# Side-chain substitutions in a minibinder against a Pseudomonadota thioesterase

The site on this Pseudomonadota thioesterase posed a mixed chemical problem. A short nonpolar stretch of helix lay between acidic side chains at one end and basic ones at the other, so a binder had to cover a hydrophobic surface while accommodating both kinds of charge. All structures and binding effects described here were predicted by computation, not measured in the laboratory.

Target sequence: MSPTELQQFLHRNVPLSQAMQVDVDSIEAERLVLSAPMAPNQNQHGTVFGGSAATLGVLAAWSLLHTRLTRQAVHCKLVVQRSAMEYEAPMSGRFTATATLGLDTHWDQFLATYLARGKARIQVQAVLQCAGQRAGRFSGEFVAVREGAVTATP

Starting sequence of the 72-residue minibinder: VSEEEARDLEEFLRRFREQGELEGFAEKARERAARGEDDDDDESEEVRRDIAAAMKYVRALRRYRELKARLQ

In silico complex, binder last:
């Protein structure tokens, strides 16, 4: 999946990402970068709204998992179960979220558990940056659930 | 040597898929859920064996992809 294809998918299926003007800057096997301009994501103080920063973080993390699962022909329901955002400095201007995956052994365990149980959890980290400076850290716990196998989903 | 390993991995992966192992996992998971045994707290020995089998498949697929990339 190219950056352009993912961006169109996000805007179509997550309309908030279009309102935020999210761009997909790069897609790699273990790293994904999203960016957004400040203007539609501005708070009353003229900096990036904290909600937009957290949203960009969760979208980056979700997108990294989604693209990797899709590349491996795994089609599951993928949802964030919990997340946390550490706001370390204000951001003024275009900002990015860089999602990364840990060791291959964590990925292999996640996928094996999903295949065997129809449900698996994985942690994903993302770094928020502006003007080349780190401004925050996102972390999320995501759950993959087999489609059509769960009758009582949120 | 690498080509021989790649052929062995390809045969393993093909047999795993053709024997319906993945479908078997899904069926057992549905049966556990129907019995109210879709637990996140404890893992039964059956679940542990299924995860181990799935891990063999996942690692074989990773290794196969790595070898194919090198052989190009």
């Amino acid at each position: 999946m190219s950056p352009t294809e993912l961006q169109q998918f996000l805007h179509r299926n997550v309309p908030l990402s279009q309102a935020m003007q999210v761009d997909v800057d790069s897609i790699e096997a273990e790293r994904l970068v999203l960016s957004a301009p400040m203007a539609p994501n501005q708070n009353q103080h003229g900096t990036v709204f904290g909600g937009s920063a957290a949203t960009l973080g969760v979208l980056a993390a979700w997108s990294l998992l989604h693209t990797r699962l899709t590349r491996q022909a795994v089609h599951c329901k993928l949802v964030v179960q919990r997340s946390a955002m550490e706001y370390e400095a204000p951001m003024s201007g275009r900002f990015t979220a860089t999602a990364t995956l840990g060791l291959d052994t964590h990925w292999d365990q996640f996928l094996a558990t999903y295949l065997a149980r129809g449900k698996a959890r994985i942690q994903v980290q993302a770094v928020l940056q502006c003007a080349g400076q780190r401004a925050g850290r996102f972390s999320g716990e995501f759950v993959a659930v087999r489609e059509g196998a769960v009758t009582a989903t949120p | 040597v690498s080509e021989e390993e790649a052929r062995d991995l390809e045969e393993f992966l093909r047999r795993f898929r053709e024997q319906g192992e993945l479908e078997g996992f899904a069926e057992k998971a549905r049966e556990r859920a129907a019995r109210g045994e879709d637990d996140d707290d404890d893992e039964s020995e059956e679940v542990r064996r299924d995860i181990a089998a799935a891990m063999k498949y996942v690692r074989a697929l990773r290794r196969y992809r790595e070898l194919k990339a090198r052989l190009q």

The binder faced the target with helices 2 and 3 and the loop between them. Each trial altered the template, meaning the best design so far. Below, residues numbered 68 or higher belong to the target, and all others to the binder.

## Trial 1: E43D, V58H, R62F, R65K

In helix 3, V58 rested on the target's D108, L111 and A112, while R62 formed salt bridges with D104 and D108 despite lying near R68. R65 grazed Q72, and loop residue E43 grazed R117. When assessed, the variant was predicted to underperform the template by a wide margin. It had no reliable docked arrangement. Losing the positive charge beside the aspartates was a plausible cause, although no substitution was tested alone.

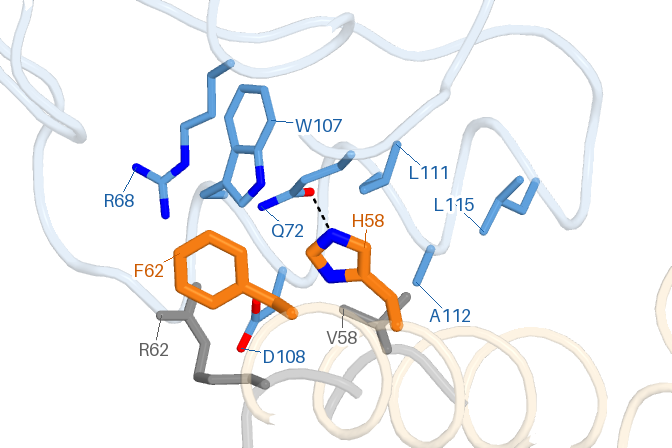
V58H and R62F near the target's D108, L111 and A112, with old side chains in gray, new ones in orange and target residues in blue. These views use one predicted model apiece and draw its polar contacts as dashes; the text goes by what most predictions agree on, which may be fewer bonds.

## Trial 2: D40Q, A54I

Loop residue D40 paired with the target's K119 and R121, and A54 in helix 3 sat against A112. Against the target, these substitutions made for a much worse predicted binder. Neutral Q40 made no lasting contact. I54 spread onto L115 and A116, but F25 lost those same partners, D39 lost its backbone hydrogen bond to R117, and E66 approached the similarly charged D104. Both lost charge pairing and crowding may have contributed.

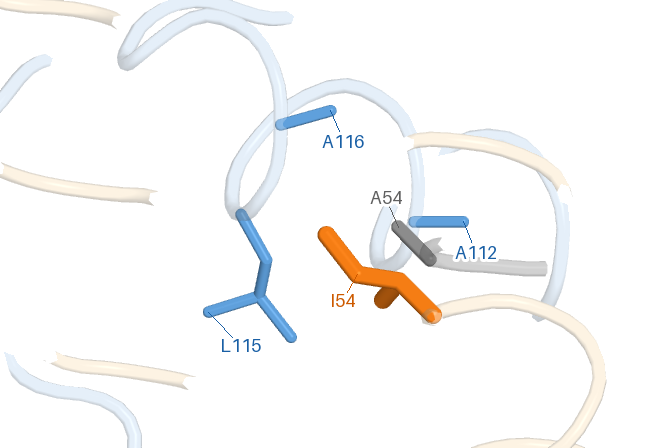
A54I beside the target's A112, L115 and A116.

## Trial 3: A29V, E43G, R59K, R62W

A29 in helix 2 lay against the target's R117, which E43 only brushed. R59 skimmed D108, and R62 bridged D104 and D108. The prediction for this set was that binding was sharply down. The variant could not be placed with confidence. Tryptophan could not replace arginine's salt bridges, and valine may have been too bulky at position 29, but these effects were not separable.

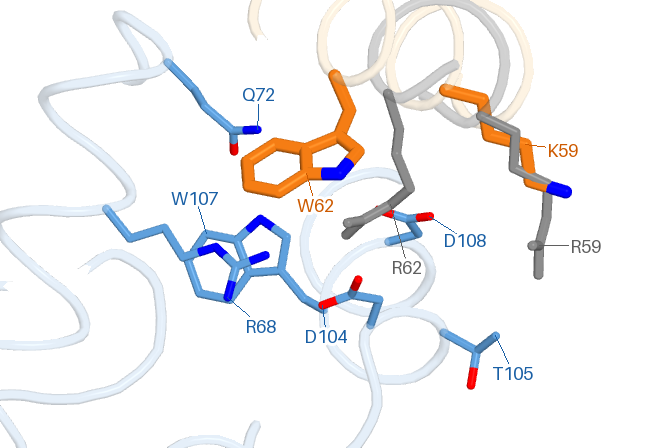
R62W and R59K near the target's R68, D104, W107 and D108.

## Trial 4: E27R, D40E

E27 in helix 2 had no persistent partner on the target, whereas D40 formed salt bridges with K119 and R121. Engineered into the template, the pair tightened predicted binding, and both substitutions were carried forward. E40 lay along K119 and R121 and kept the salt bridge to R121, while R27 stayed out of contact. Glutamate's extra methylene may have improved packing while preserving the charge, though an indirect contribution from R27 remained possible.

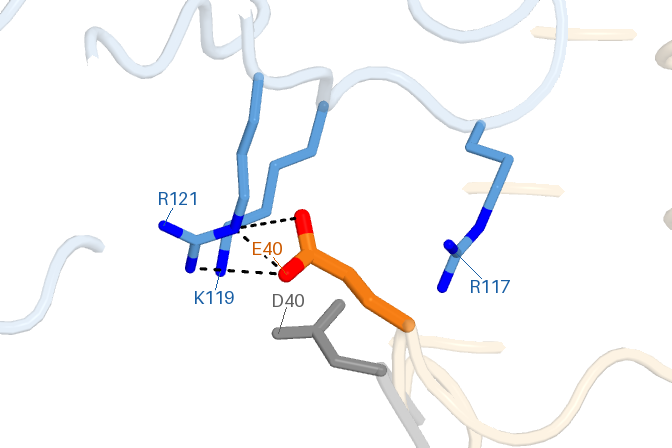
D40E beside the target's R117, K119 and R121.

## Trial 5: R32K, A54L, M55I, R65G

In the new template, R32 of helix 2 hydrogen-bonded to the backbone of the target's A116. A54 touched A112, M55 spanned D108, Q109 and A112, and R65 grazed Q72. The variant's predicted affinity decreased greatly relative to the template. K32 and G65 lost contact, I55 retained only A112, and L54 extended to L115 and A116. As in trial 2, F25 lost those partners and E66 neared D104; A26 also left R146. The recurrence suggested that bulk at position 54 displaced helix 2.

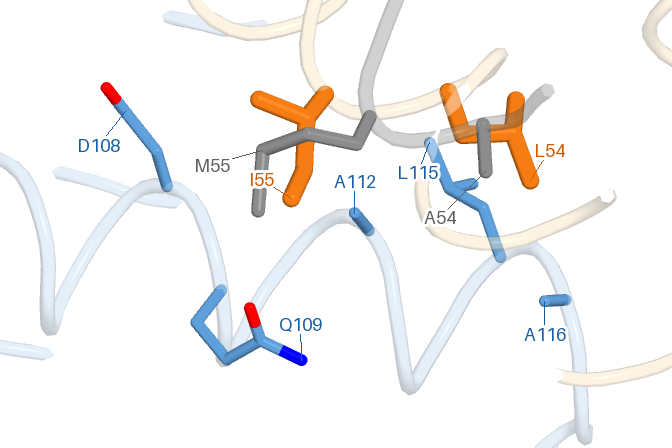
A54L and M55I along the target's D108, Q109, A112, L115 and A116.

## Trial 6: A29I, R32V

Both sites lay in helix 2, with A29 against the target's R117 and R32 bonded to the A116 backbone. In this variant, predicted recognition of the target was far poorer than in the template. No dependable complex emerged. Valine could not supply the side-chain hydrogen bond, and isoleucine may have prevented a close approach to R117.

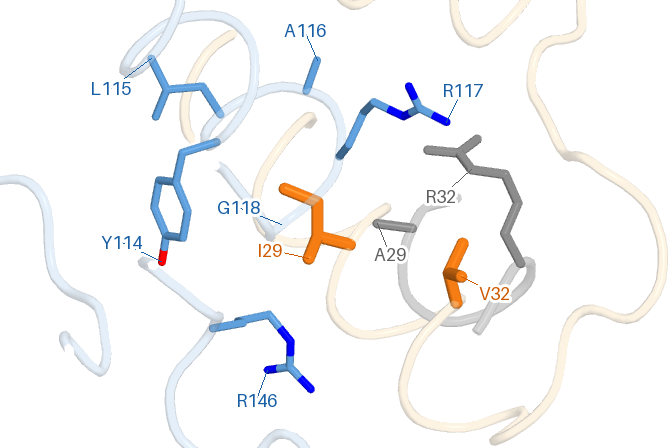
A29I and R32V near the target's A116, R117 and R146.

## Trial 7: E4A, M55L

E4 in helix 1 lay outside the interface, and M55 covered the target's D108, Q109 and A112. On assessment, the variant was predicted to perform much like the template, which was retained. A4 made no contact, and L55 kept D108 and A112 but not Q109. Contact with Q109 therefore appeared dispensable.

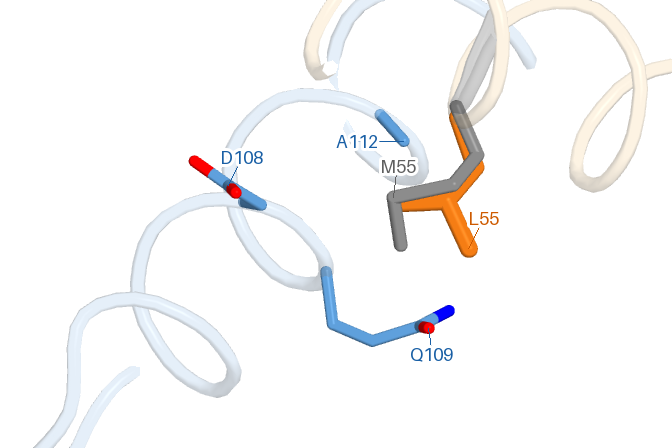
M55L beside the target's D108, Q109 and A112.

## Trial 8: L22A, D38N

L22 in helix 2 nestled against the target's L115, and loop residue D38 made only glancing contact with R117. These substitutions made for a far worse binder in the prediction. A22 no longer reached L115, while N38 still brushed R117. Packing of A26 on R146 and of E40 on R121 also disappeared. Loss of the leucine pairing was a likely cause, although removing a negative charge near R117 may also have mattered.

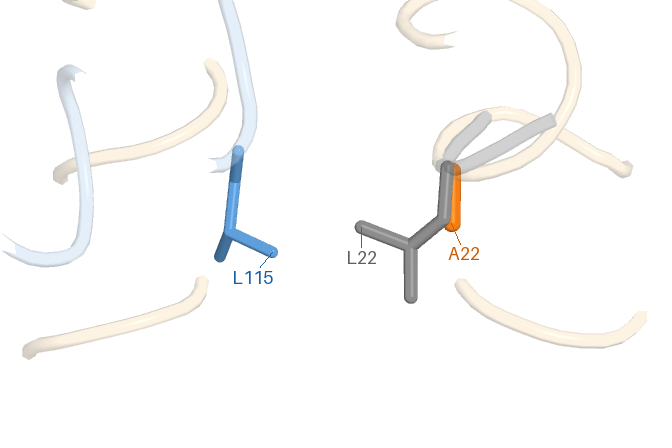
L22A opposite the target's L115.

## Trial 9: D8A, E43L

Neither D8 in helix 1 nor E43 in the loop consistently touched the target in this template. Predicted binding for the pair was essentially flat, and neither was kept. A8 remained out of contact. L43 settled against R117, but D39 lost its backbone hydrogen bond to that residue, so the gain and loss may have offset each other.

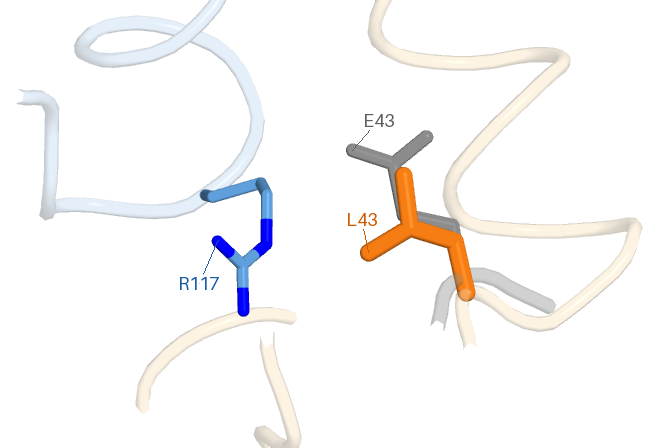
E43L beside the target's R117.

## Trial 10: A29K, D50Y

A29 rested on the target's R117, and D50 in helix 3 lay at the fringe of A116. Introduced into the template, the pair was predicted to loosen binding severely. Its position on the target was uncertain. Lysine would have brought bulk and like charge to R117. Every larger residue tried at position 29 had accompanied a loss of confident docking, suggesting limited space, although Y50 could also have interfered.

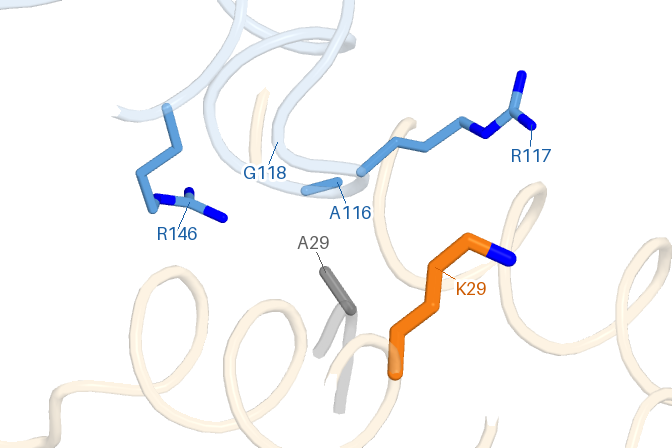
A29K near the target's A116, R117 and R146, with the variant overlaid on the earlier design's pose.

## Trial 11: V47F, R65N

Within helix 3, V47 contacted the target's R117 and R65 lightly touched Q72. Computed affinity fell far below that of the template. F47 still met R117, but N65 lost contact. I51 shifted from R117 to T113, E40 stopped packing on R121, and R32 came close to the positive charge of R117. The aromatic ring may have disrupted the fit around this arginine.

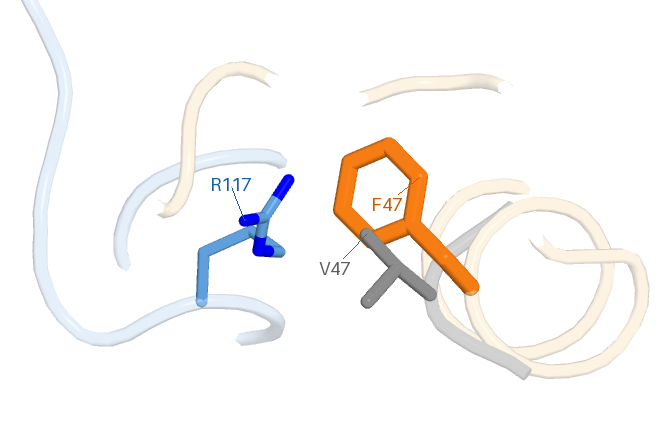
V47F beside the target's R117.

## Trial 12: D39L, I51Q

Loop residue D39 made a backbone hydrogen bond to the target's R117, and I51 in helix 3 lay across A116 and R117. Predicted recognition of the target was about equal to that of the template, which stayed in place. L39 rested on K119, Q51 hydrogen-bonded to T113 and R117, and R62 gained packing on D108. The new interactions apparently compensated for the old, suggesting that position 51 could accept a polar residue with suitable partners.

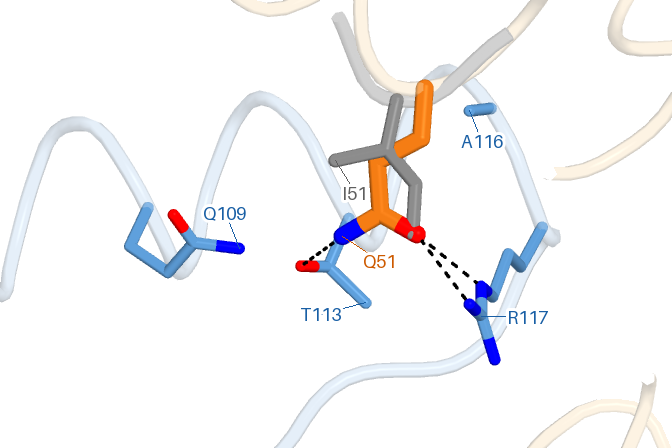
I51Q among the target's Q109, T113, A116 and R117.

## Trial 13: V47A, V58L

V47 touched the target's R117, and V58 sat against D108, L111 and A112. When assessed, the variant was predicted to underperform the template. A47 kept its contact, while L58 exchanged D108 for L115. L22 lost L115, and both A29 and D39 lost their hold on R117. R32 moved against R117, gaining a hydrogen bond to its backbone but bringing like charges together. The larger L58 may have competed with L22 for the same surface.

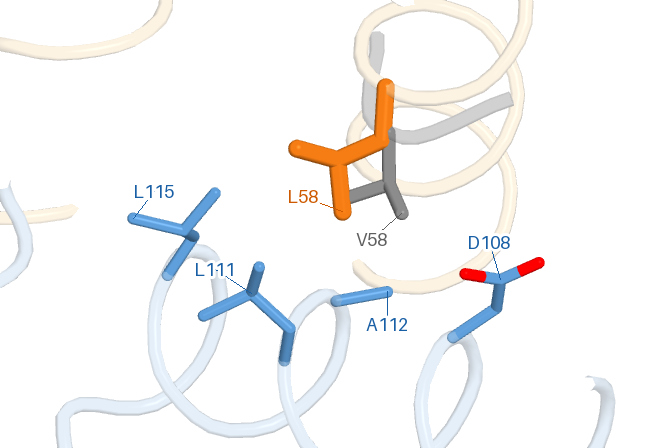
V58L near the target's D108, L111, A112 and L115.

## Trial 14: L13I, A33R

L13 in helix 1 and A33 in helix 2 had no lasting contact with the target. The two substitutions made for a better predicted binder, and both entered the template. Neither I13 nor R33 engaged the target, so the contacts did not explain the gain.

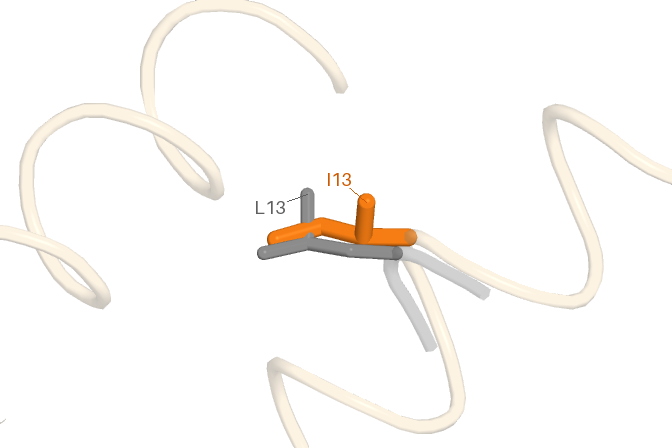
L13I, with no target residue near enough to be drawn.

## Trial 15: D50K, A54M, V58W, R62E

All four sites lay in helix 3. D50 grazed the target's A116, A54 met A112, V58 covered D108, L111 and A112, and R62 paired with D104 and D108. Here the prediction put binding steeply down. No trustworthy binding geometry was found. Glutamate probably repelled the aspartates, and the larger residues at 54 and 58 may have held the helices apart.

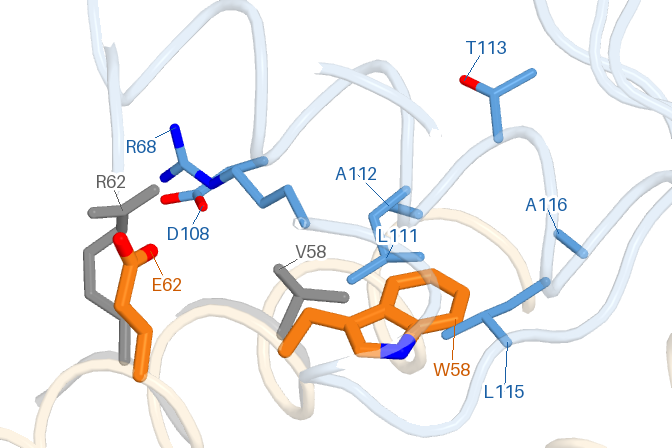
V58W and R62E near the target's R68, D108, L111 and A112, with the variant overlaid on the earlier design's pose.

## Trial 16: A26E, M55L

A26 in helix 2 touched the target's R146, and M55 spanned D108, Q109 and A112. Built into the template, the pair roughly preserved predicted binding and was not adopted. L55 again gave up Q109. E26 lay against R146 without forming a salt bridge, which may explain why the complementary charge brought no evident benefit.

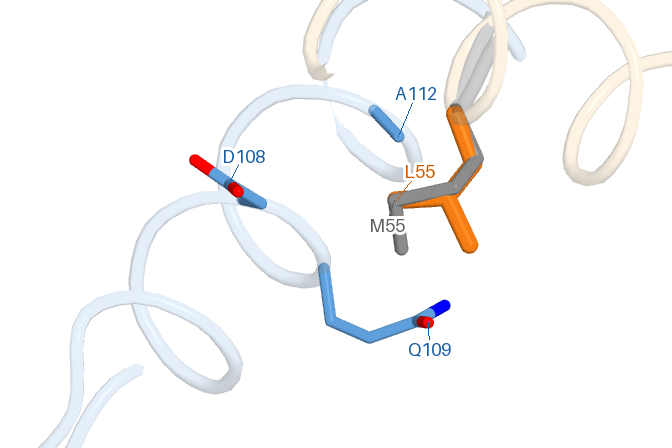
M55L facing the target's D108, Q109 and A112.

## Trial 17: E23N, F25E, R32K, R62N

In helix 2, E23 had no regular partner, F25 covered the target's L115 and A116, and R32 bonded to the A116 backbone. R62 held D104 and D108. The variant's modelled affinity decreased drastically relative to the template. It lacked a credible docked position. Placing a charge on the nonpolar patch and removing both arginines offered several possible explanations.

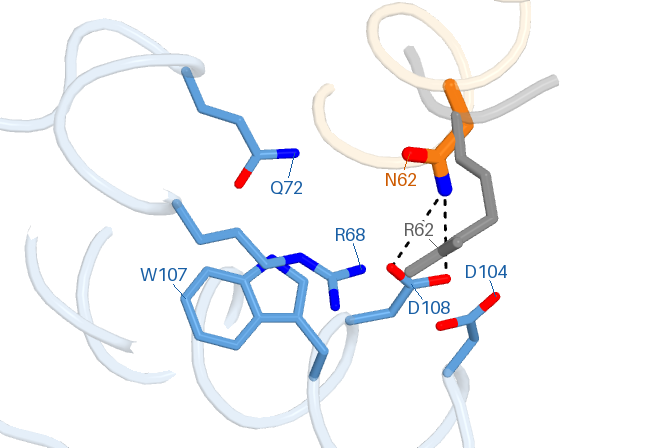
R62N near the target's R68, D104, W107 and D108.

## Trial 18: R15E, K28R, E43L, M55L

R15 in helix 1, K28 in helix 2 and E43 in the loop made no sustained contact, while M55 touched the target's D108, Q109 and A112. Predicted recognition improved over the template, and all four substitutions were carried forward. L43 met R117, D39 lost its hydrogen bond, and L55 kept D108 and A112. Both leucines had appeared in earlier neutral variants, and E15 and R28 did not engage the target, so the source of the gain remained unclear.

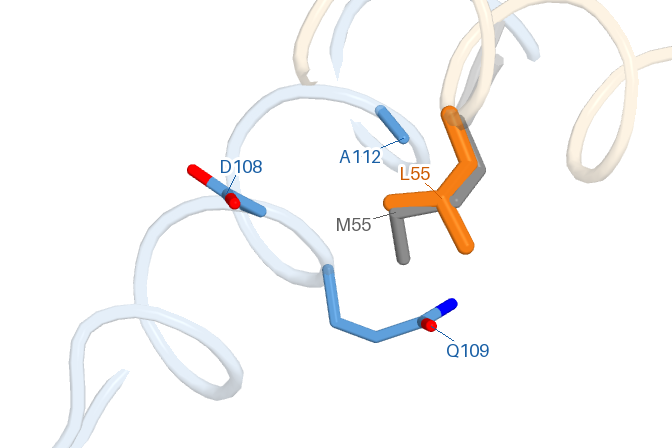
M55L next to the target's D108, Q109 and A112.

## Trial 19: R32W, I51L

R32 donated a hydrogen bond to the backbone of the target's A116, and I51 lay on A116 and R117. On assessment, the variant was predicted to fall far short of the template. W32 only skimmed R117, and L51 moved off R117 to contact A112, T113 and A116. Because position 51 had tolerated glutamine in trial 12, the lost hydrogen bond was the likelier cause, though it was not isolated.

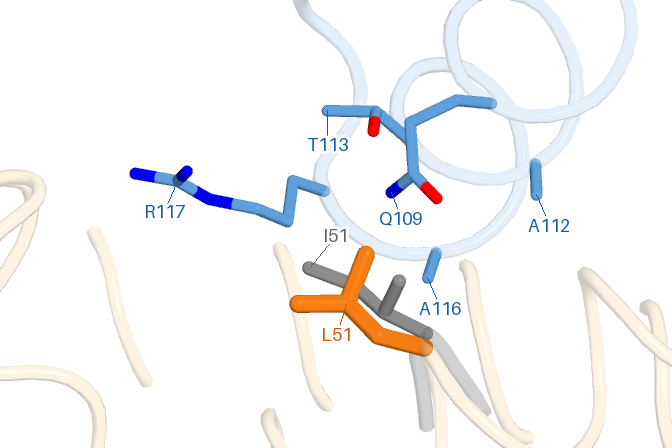
I51L among the target's A112, T113, A116 and R117.

## Final design and preferences of the site

The best design came from trial 18 and carried L13I, R15E, E27R, K28R, A33R, D40E, E43L and M55L. Its interface was modelled with confidence, and it was predicted to bind far better than the starting design.

Final sequence: VSEEEARDLEEFIREFREQGELEGFARRARERRARGEDDEDDLSEEVRRDIAAALKYVRALRRYRELKARLQ

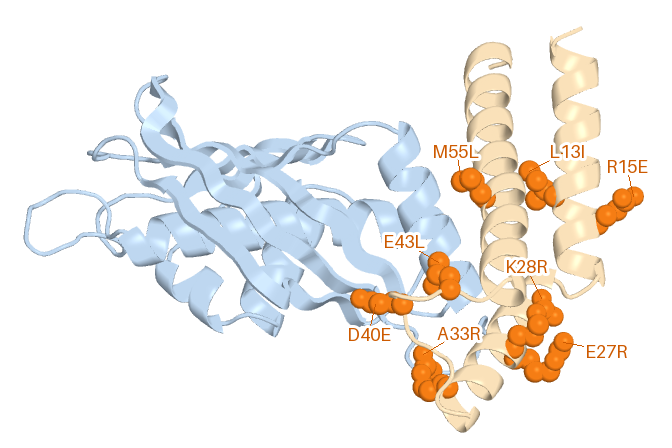
The final complex, with the target in pale blue, the binder in pale orange and side chains that differ from the start as orange spheres.

Because substitutions were always combined, preferences at single positions remained inferences. Over the target's nonpolar stretch from L111 to A116, the predictions favored hydrophobic residues of closely matched size. L22, F25 and Y57 covered L115, while small A54, compact V58 and either leucine or methionine at 55 lay against A112. The target's R117 was surrounded by A29, L43, V47 and I51, with a backbone hydrogen bond from D38.

At the edges, the predictions favored arginine at 62 for the target's D104 and D108, an acidic residue at 40 for R121, and arginine at 32 for the A116 backbone. They disfavored enlarging positions 29, 54 or 58, trimming L22, resizing V47, or replacing R32, R62 or the more peripheral R65. Additional contacts offered little when they came at the cost of those that held helix 2 against L115 and A116.